Edits to a nanobody directed at a HicA family toxin

The target is a bacterial type II toxin-antitoxin system HicA family toxin: MPPNVRELIKSLKQAGFEDRGGKGSRRNFVHPNVSKPVTISGKLGEDAKKYQIRAVEMAVQEAQK

The starting nanobody, numbered sequentially rather than by an antibody convention, is: QVQLVESGGGLVQAGDSLRLACAASGITDSIAYMGWFRQAPGKEREYIARIGTGSGLPYYADSVKGRYTISRDNAKNTAYLQMNSLKPEDTANYYCAAALRLSDDFGESEFDYWGQGTQVTVSS

The two are predicted to dock like this:
Amino acid sequence: MPPNVRELIKSLKQAGFEDRGGKGSRRNFVHPNVSKPVTISGKLGEDAKKYQIRAVEMAVQEAQK
Amino acid sequence: QVQLVESGGGLVQAGDSLRLACAASGITDSIAYMGWFRQAPGKEREYIARIGTGSGLPYYADSVKGRYTISRDNAKNTAYLQMNSLKPEDTANYYCAAALRLSDDFGESEFDYWGQGTQVTVSS
Repeated sequence: MPPNVRELIKSLKQAGFEDRGGKGSRRNFVHPNVSKPVTISGKLGEDAKKYQIRAVEMAVQEAQK
Repeated sequence: QVQLVESGGGLVQAGDSLRLACAASGITDSIAYMGWFRQAPGKEREYIARIGTGSGLPYYADSVKGRYTISRDNAKNTAYLQMNSLKPEDTANYYCAAALRLSDDFGESEFDYWGQGTQVTVSS
């Protein structure tokens, strides 16, 4: 079973990403060591999609250099 | 290389809880996931859960959702498996595994290093 959207957001915040907000349920997360913002959408309790999970994992790895 | 050592197994009663630990040592900064598999007598080894070492994102097999929690202590390079409401069907040898690359596939072939296993026996 995949993580939910809430867990994705928690992972980004714990890795030092800043929530720059967005429209509706869409949020943009930025980090000084990561060149592209990470966009997360969906309801907090909703299962994350595979592409969202991979994007967060890759961004967190990049942030930790 | 990476070495994985499991601990915390034992004999418990149905309904009990148990916490397994897997300590990683060696060249651990390259580990992308730590995970748990189990093998009951006469059965194939079964994926249980994994956790991203950087992201902290957990994944669970459907068979254990709601009863097991995977977590990690980054400072100790240790993954934990909290098992609640144990049943006799949970009796198995529990293996820790580590993967060096990100992947959407959770099969055994995606994990590069394996521990020796720790036995969990749940009596009725």

All structures and outcomes described here are computed predictions, and none is a laboratory measurement.

The first variant puts valine in place of the nanobody's Thr53, a CDR2 residue with no stable contact to the toxin. Predicted binding is about the same, and the starting design remains the current lead. Valine, which is similar in shape but lacks the hydroxyl, makes no stable contact either.

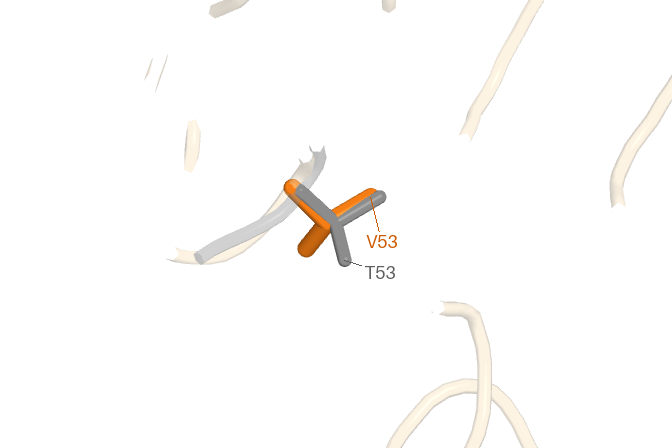
Valine in place of Thr53, with the old side chain gray and the new one orange; target residues, blue in these close-ups, are too distant to appear. In every panel, a dashed line is a polar contact in that particular model; the text follows the consensus of the predictions, so the two can differ.

In CDR3, tyrosine is tried in place of Asp104, which only grazes the toxin's Arg54. This variant comes out behind in the prediction. The ring lies against the toxin's Ile53 and Arg54, while the nanobody's Leu102 loses its contact with Arg54. The new packing may not repay that loss and the removal of a negative charge near an arginine.

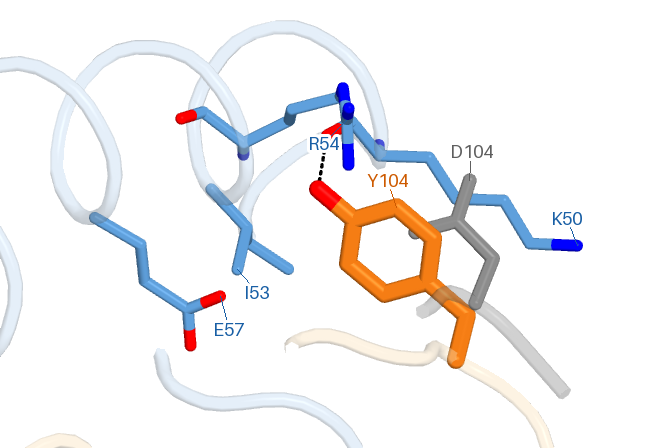
Tyrosine in place of Asp104, with target Lys50, Ile53, Arg54 and Glu57.

The neighboring Ser103 also brushes the toxin's Arg54. With aspartate in its place, the nanobody is predicted to bind worse. No reliable model of the complex emerges, so the cause is unclear, but a nearby arginine evidently does not guarantee that an added acid will help.

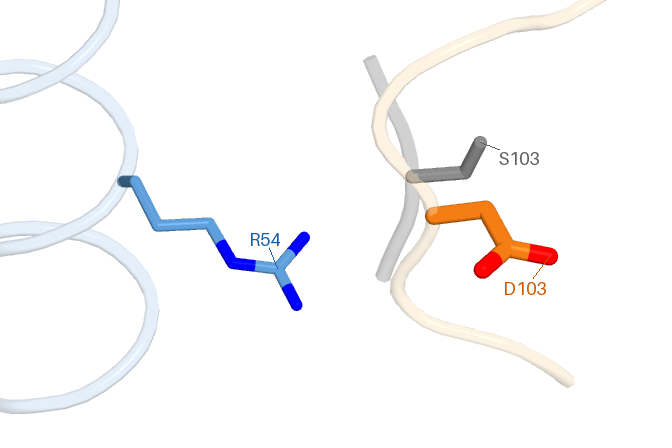
Aspartate in place of Ser103, with target Arg54.

Ser55 in CDR2 forms a backbone hydrogen bond with the toxin's Ser11 and rests against its Glu57. Leucine in place of this serine makes predicted binding much weaker, and the nanobody has no dependable placement on the toxin. Where the backbone approaches so closely, there is probably little room for a larger side chain.

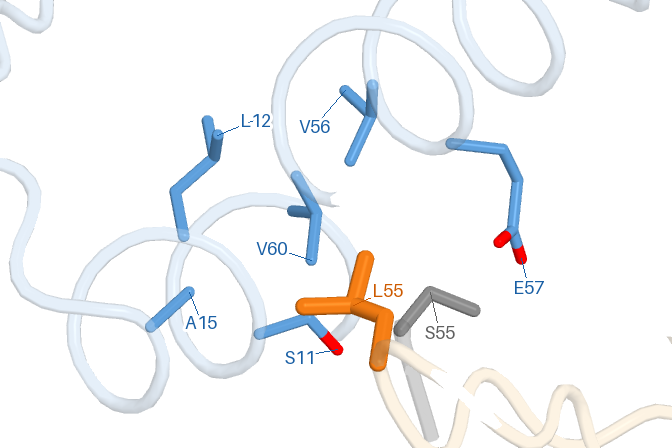
Leucine in place of Ser55, with target Ser11, Val56, Glu57 and Val60.

The next edit is tryptophan in place of Leu102, a CDR3 residue that lies against Arg54, Glu57, Met58 and Gln61 on a toxin helix. Predicted binding is weaker. Tryptophan keeps only Arg54 and Glu57, and although the nanobody's Ser55 gains a hydrogen bond to Glu57, its Tyr33 loses one. A broad, flat ring seems to fit this surface less well than a branched aliphatic chain.

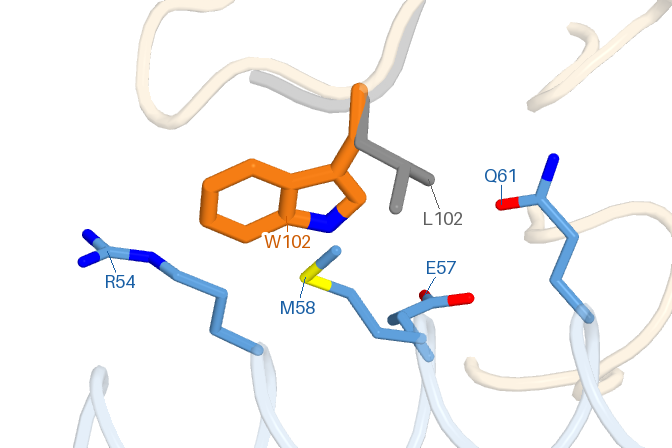
Tryptophan in place of Leu102, with target Arg54, Glu57, Met58 and Gln61.

Another variant has tyrosine in place of Ser55, the residue beside the toxin's Ser11 and Glu57. It falls far behind in the prediction, with no trustworthy bound arrangement. Tyrosine retains a hydroxyl, so bulk is the likelier problem.

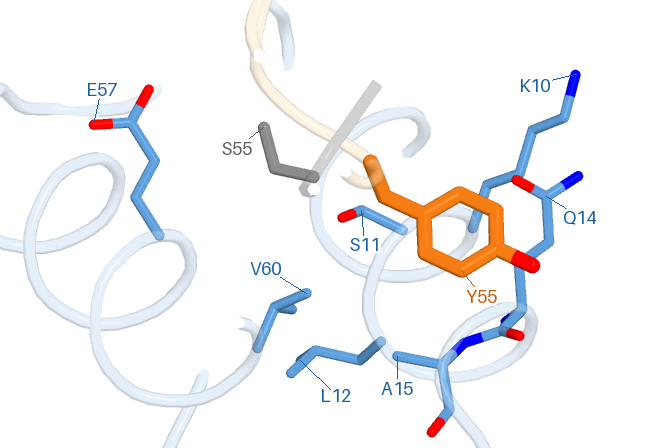
Tyrosine in place of Ser55, overlaid on the lead's pose, with target Ser11, Ala15, Glu57 and Val60.

Leu57 in CDR2 nestles among the toxin's Pro3, Glu7, Leu8 and Ser11. When valine takes its place, the nanobody is predicted to bind much worse, and its position becomes uncertain. Valine is also nonpolar, but it is shorter and branches nearer the backbone, so it probably cannot fill the same space.

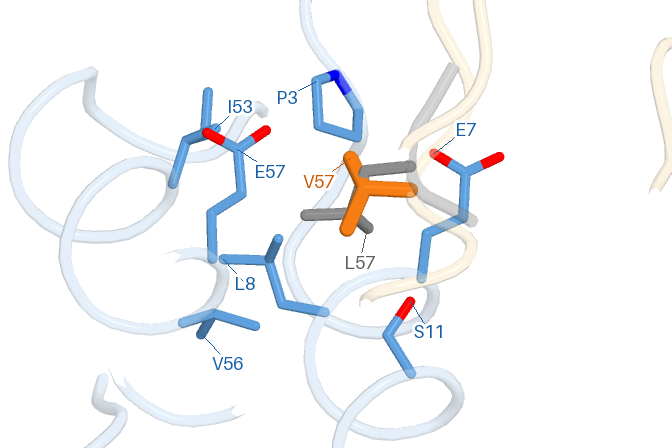
Valine in place of Leu57, with target Pro3, Glu7, Leu8 and Ser11.

Proline is now tried in place of Gly54, a CDR2 residue in only slight contact with the toxin's Val60 and Gln64. Predicted binding is stronger, and this variant becomes the current lead. The proline ring sits against Val60, Gln61 and Gln64, supplying nonpolar surface where glycine has no side chain. It may also stiffen the loop in a useful shape.

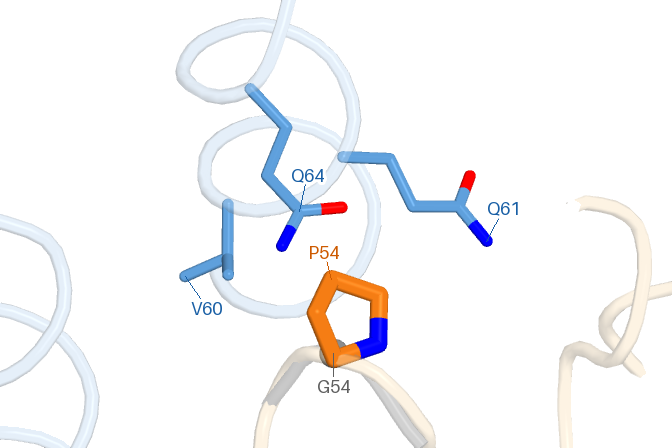
Proline in place of Gly54, with target Val60, Gln61 and Gln64.

In this lead, Leu102 contacts the toxin's Arg54, Glu57 and Gln61. Histidine in place of the leucine comes out behind in the prediction. Like tryptophan, it keeps Arg54 and Glu57 but misses Gln61, again suggesting that a ring fits poorly. A salt bridge between the nanobody's Asp104 and the toxin's Arg54 also disappears.

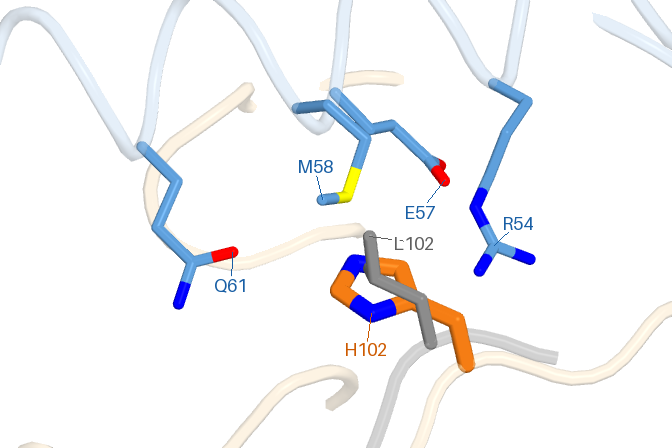
Histidine in place of Leu102, with target Arg54, Glu57, Met58 and Gln61.

Arginine in place of Ser55 puts a positive charge at a position that touches the toxin's Glu57 and hydrogen-bonds to Ser11 through the backbone. Predicted binding is far weaker, and the modelled complex is unreliable. Aliphatic, aromatic and charged replacements all fare alike, which points to their shared feature, greater size.

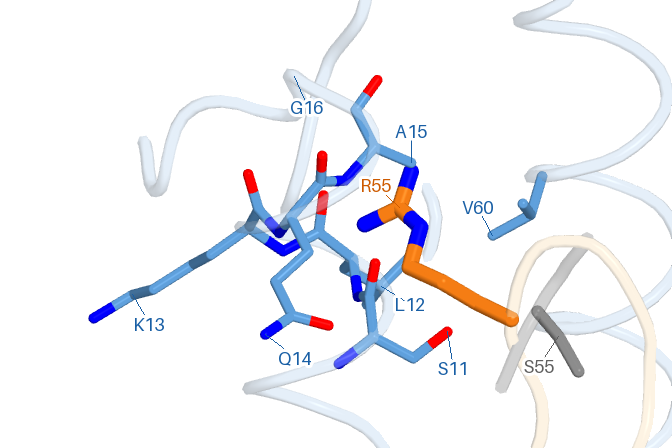
Arginine in place of Ser55, overlaid on the lead's pose, with target Ser11, Gln14, Ala15 and Val60.

Valine in place of Thr53 is tried again, now beside Pro54, where the threonine just reaches the toxin's Gln61. The variant is predicted to bind better and becomes the current lead, carrying both edits. Valine itself only skims Gln61, but its neighbors shift. The nanobody's Ser55 now hydrogen-bonds to the toxin's Glu57 and rests on Val60, and Leu57 also reaches Glu57. Meanwhile, Tyr33 loses its hydrogen bond to Glu57, and Leu102 leaves Arg54. The benefit is probably indirect, through the seating of the loop, and it appears to depend on the proline, since the same edit is neutral without it.

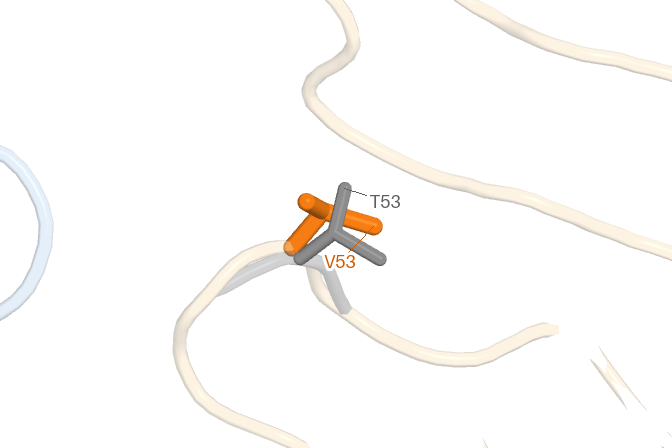
Valine in place of Thr53 in the Pro54 design, with no target residue near enough to draw.

Pro58 in CDR2 leans on the toxin's Glu7. With alanine in its place, predicted binding is weaker. Alanine leaves Glu7 and makes only glancing contact with the toxin's Met1, Pro2 and Pro3, while the nanobody's Tyr59 loses a hydrogen bond to Glu57. Giving up the Glu7 contact may unsettle this end of the loop.

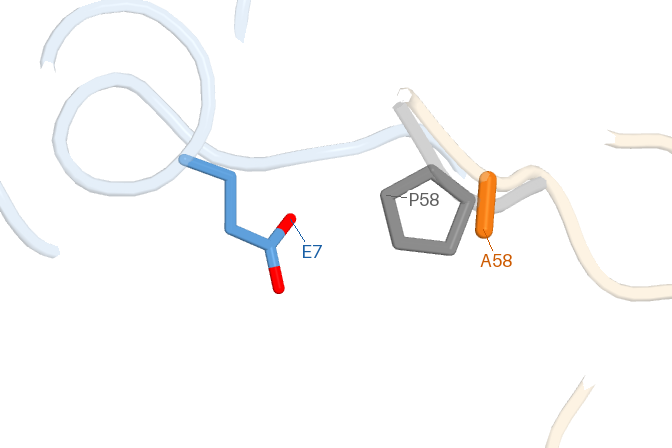
Alanine in place of Pro58, with target Glu7.

The following edit is glutamine in place of Val53, which lightly touches the toxin's Gln61. The variant is predicted to bind much worse. Glutamine makes no stable contact with the toxin, and so small a change in contacts does not explain the drop. The loop may need a compact, branched residue such as valine or threonine here.

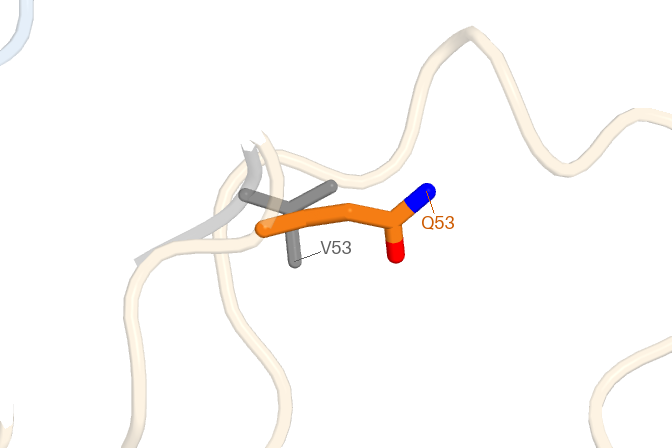
Glutamine in place of Val53, with no target residue near enough to draw.

Leu57 of the current lead touches the toxin's Val56 and Glu57 as well as Pro3, Glu7, Leu8 and Ser11. Histidine in its place comes out far behind in the prediction and yields no credible docked structure. Together with the valine result, this suggests that the site needs both the reach and the nonpolar character of leucine.

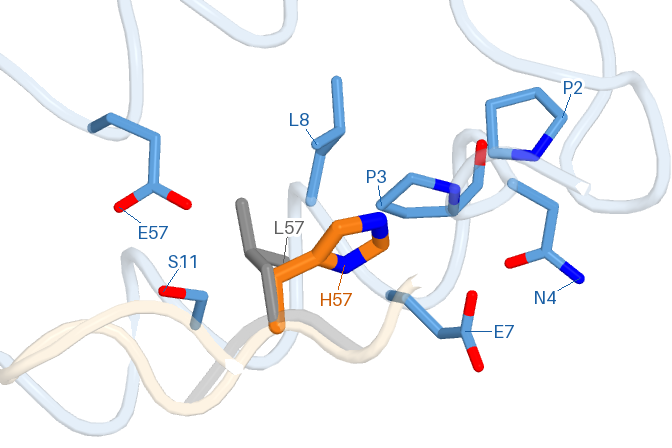
Histidine in place of Leu57, overlaid on the lead's pose, with target Pro3, Glu7, Leu8, Ser11 and Glu57.

Glutamate is then tried in place of Asp104, which lies at the fringe of the toxin's Lys50 and Arg54. Although the charge is conserved, predicted binding is weaker. Glutamate retains only a faint contact with Lys50. As with tyrosine, the longer side chain may suit this spot less well than aspartate, though such light contacts are thin evidence.

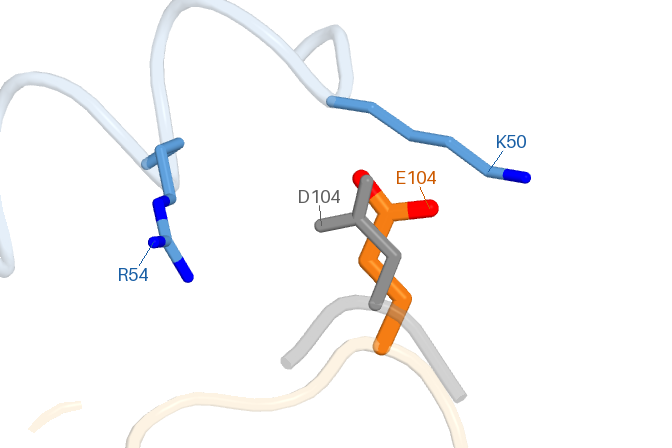
Glutamate in place of Asp104, with target Lys50 and Arg54.

Phe111 in CDR3 has no lasting contact with the toxin. Tyrosine in its place comes out ahead in the prediction and joins Val53 and Pro54 in the current lead. The tyrosine also stays clear of the toxin, but Leu102 regains its contact with the toxin's Arg54. The added hydroxyl may help position CDR3, although the contacts do not show how.

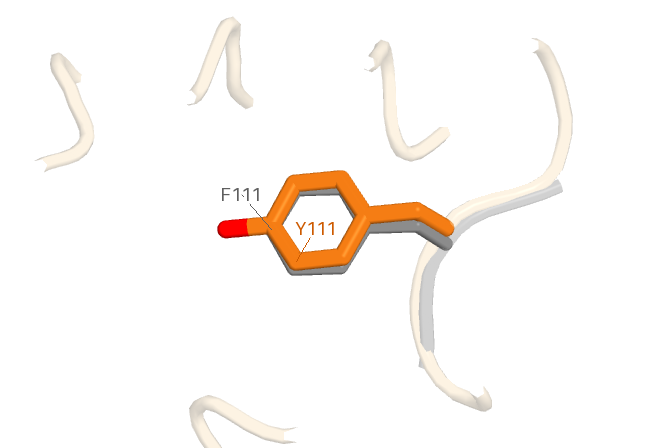
Tyrosine in place of Phe111, with no target residue near enough to draw.

With leucine in place of Pro58, the residue against the toxin's Glu7, the nanobody is predicted to bind worse. Leucine loses Glu7 and only brushes the toxin's Met1 and Pro3. The nanobody's Leu57 also parts from Val56, and Leu102 from Arg54. As with alanine, a nonpolar side chain that misses Glu7 appears to be a poor substitute.

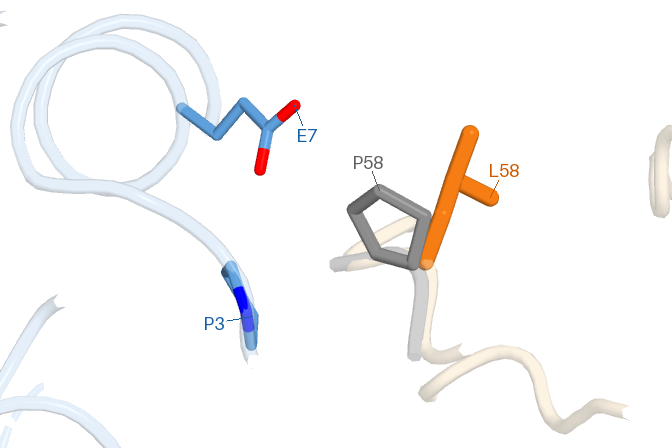
Leucine in place of Pro58, with target Pro3 and Glu7.

Serine is tried in place of Leu102, which again lies against the toxin's Arg54, Glu57 and Gln61. Predicted binding is much weaker. Serine holds none of these contacts, and in CDR2, Ser55 loses its hydrogen bond to Glu57 while Leu57 slips off the same residue. Leucine probably covers the nonpolar stems of these polar helix residues, which serine is too short to do.

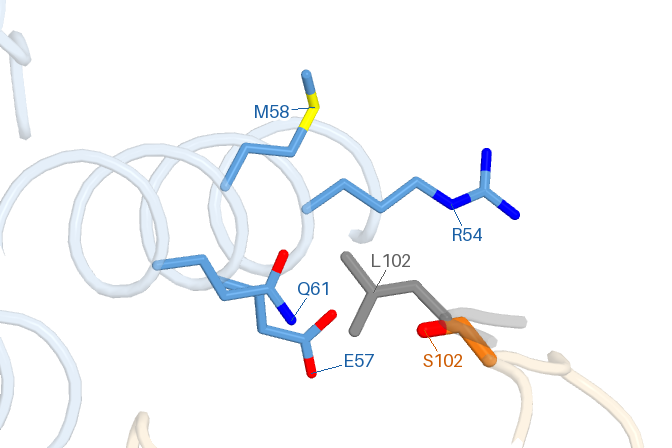
Serine in place of Leu102, with target Arg54, Glu57, Met58 and Gln61.

Arginine in place of Pro58 sets a positive charge where the proline meets the toxin's Glu7. Predicted binding is essentially unchanged, so the current lead keeps its proline. Arginine forms a salt bridge with Glu7, which may compensate for the lost ring. Unlike alanine and leucine, it keeps that residue engaged.

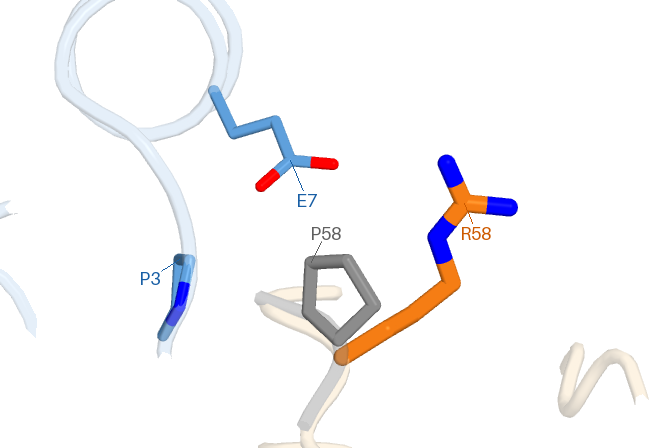
Arginine in place of Pro58, with target Pro3 and Glu7.

The best design overall carries Val53, Pro54 and Tyr111. It is predicted to bind far better than the starting nanobody, and its interface is modelled with confidence. Its sequence is: QVQLVESGGGLVQAGDSLRLACAASGITDSIAYMGWFRQAPGKEREYIARIGVPSGLPYYADSVKGRYTISRDNAKNTAYLQMNSLKPEDTANYYCAAALRLSDDFGESEYDYWGQGTQVTVSS

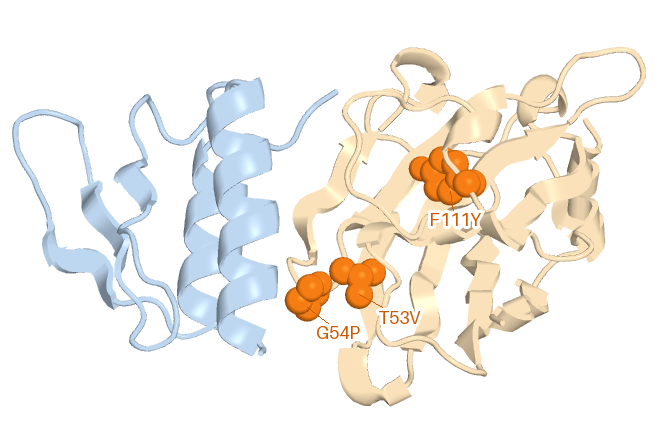
The final complex, with the target pale blue, the nanobody pale orange and the side chains that differ from the start shown as orange spheres.

For this toxin, the predictions favor an interface carried mainly by CDR2. They favor proline at nanobody position 54 against the toxin's Val60, Gln61 and Gln64, a small serine at 55 hydrogen-bonded to Ser11 and Glu57, and leucine at 57 among Pro3, Glu7, Leu8, Ser11, Val56 and Glu57. Position 58 does best with a residue that engages Glu7, either proline or arginine. The nanobody's Tyr59, against Pro3 and Ile53 and hydrogen-bonded to Glu57, and Tyr60, paired backbone to backbone with Met1, complete this stretch, though neither is varied here.

In CDR3, the predictions favor leucine at 102 across the toxin's Arg54, Glu57 and Gln61, with Ser103 and Asp104 left as they are. Tyrosine at 111 and, alongside Pro54, valine at 53 seem to help indirectly. The edits they disfavor most are bulk at 55, valine or histidine at 57, glutamine at 53 and serine at 102. Less costly but still best avoided are aromatic rings at 102, aspartate at 103, longer side chains at 104, and alanine or leucine at 58.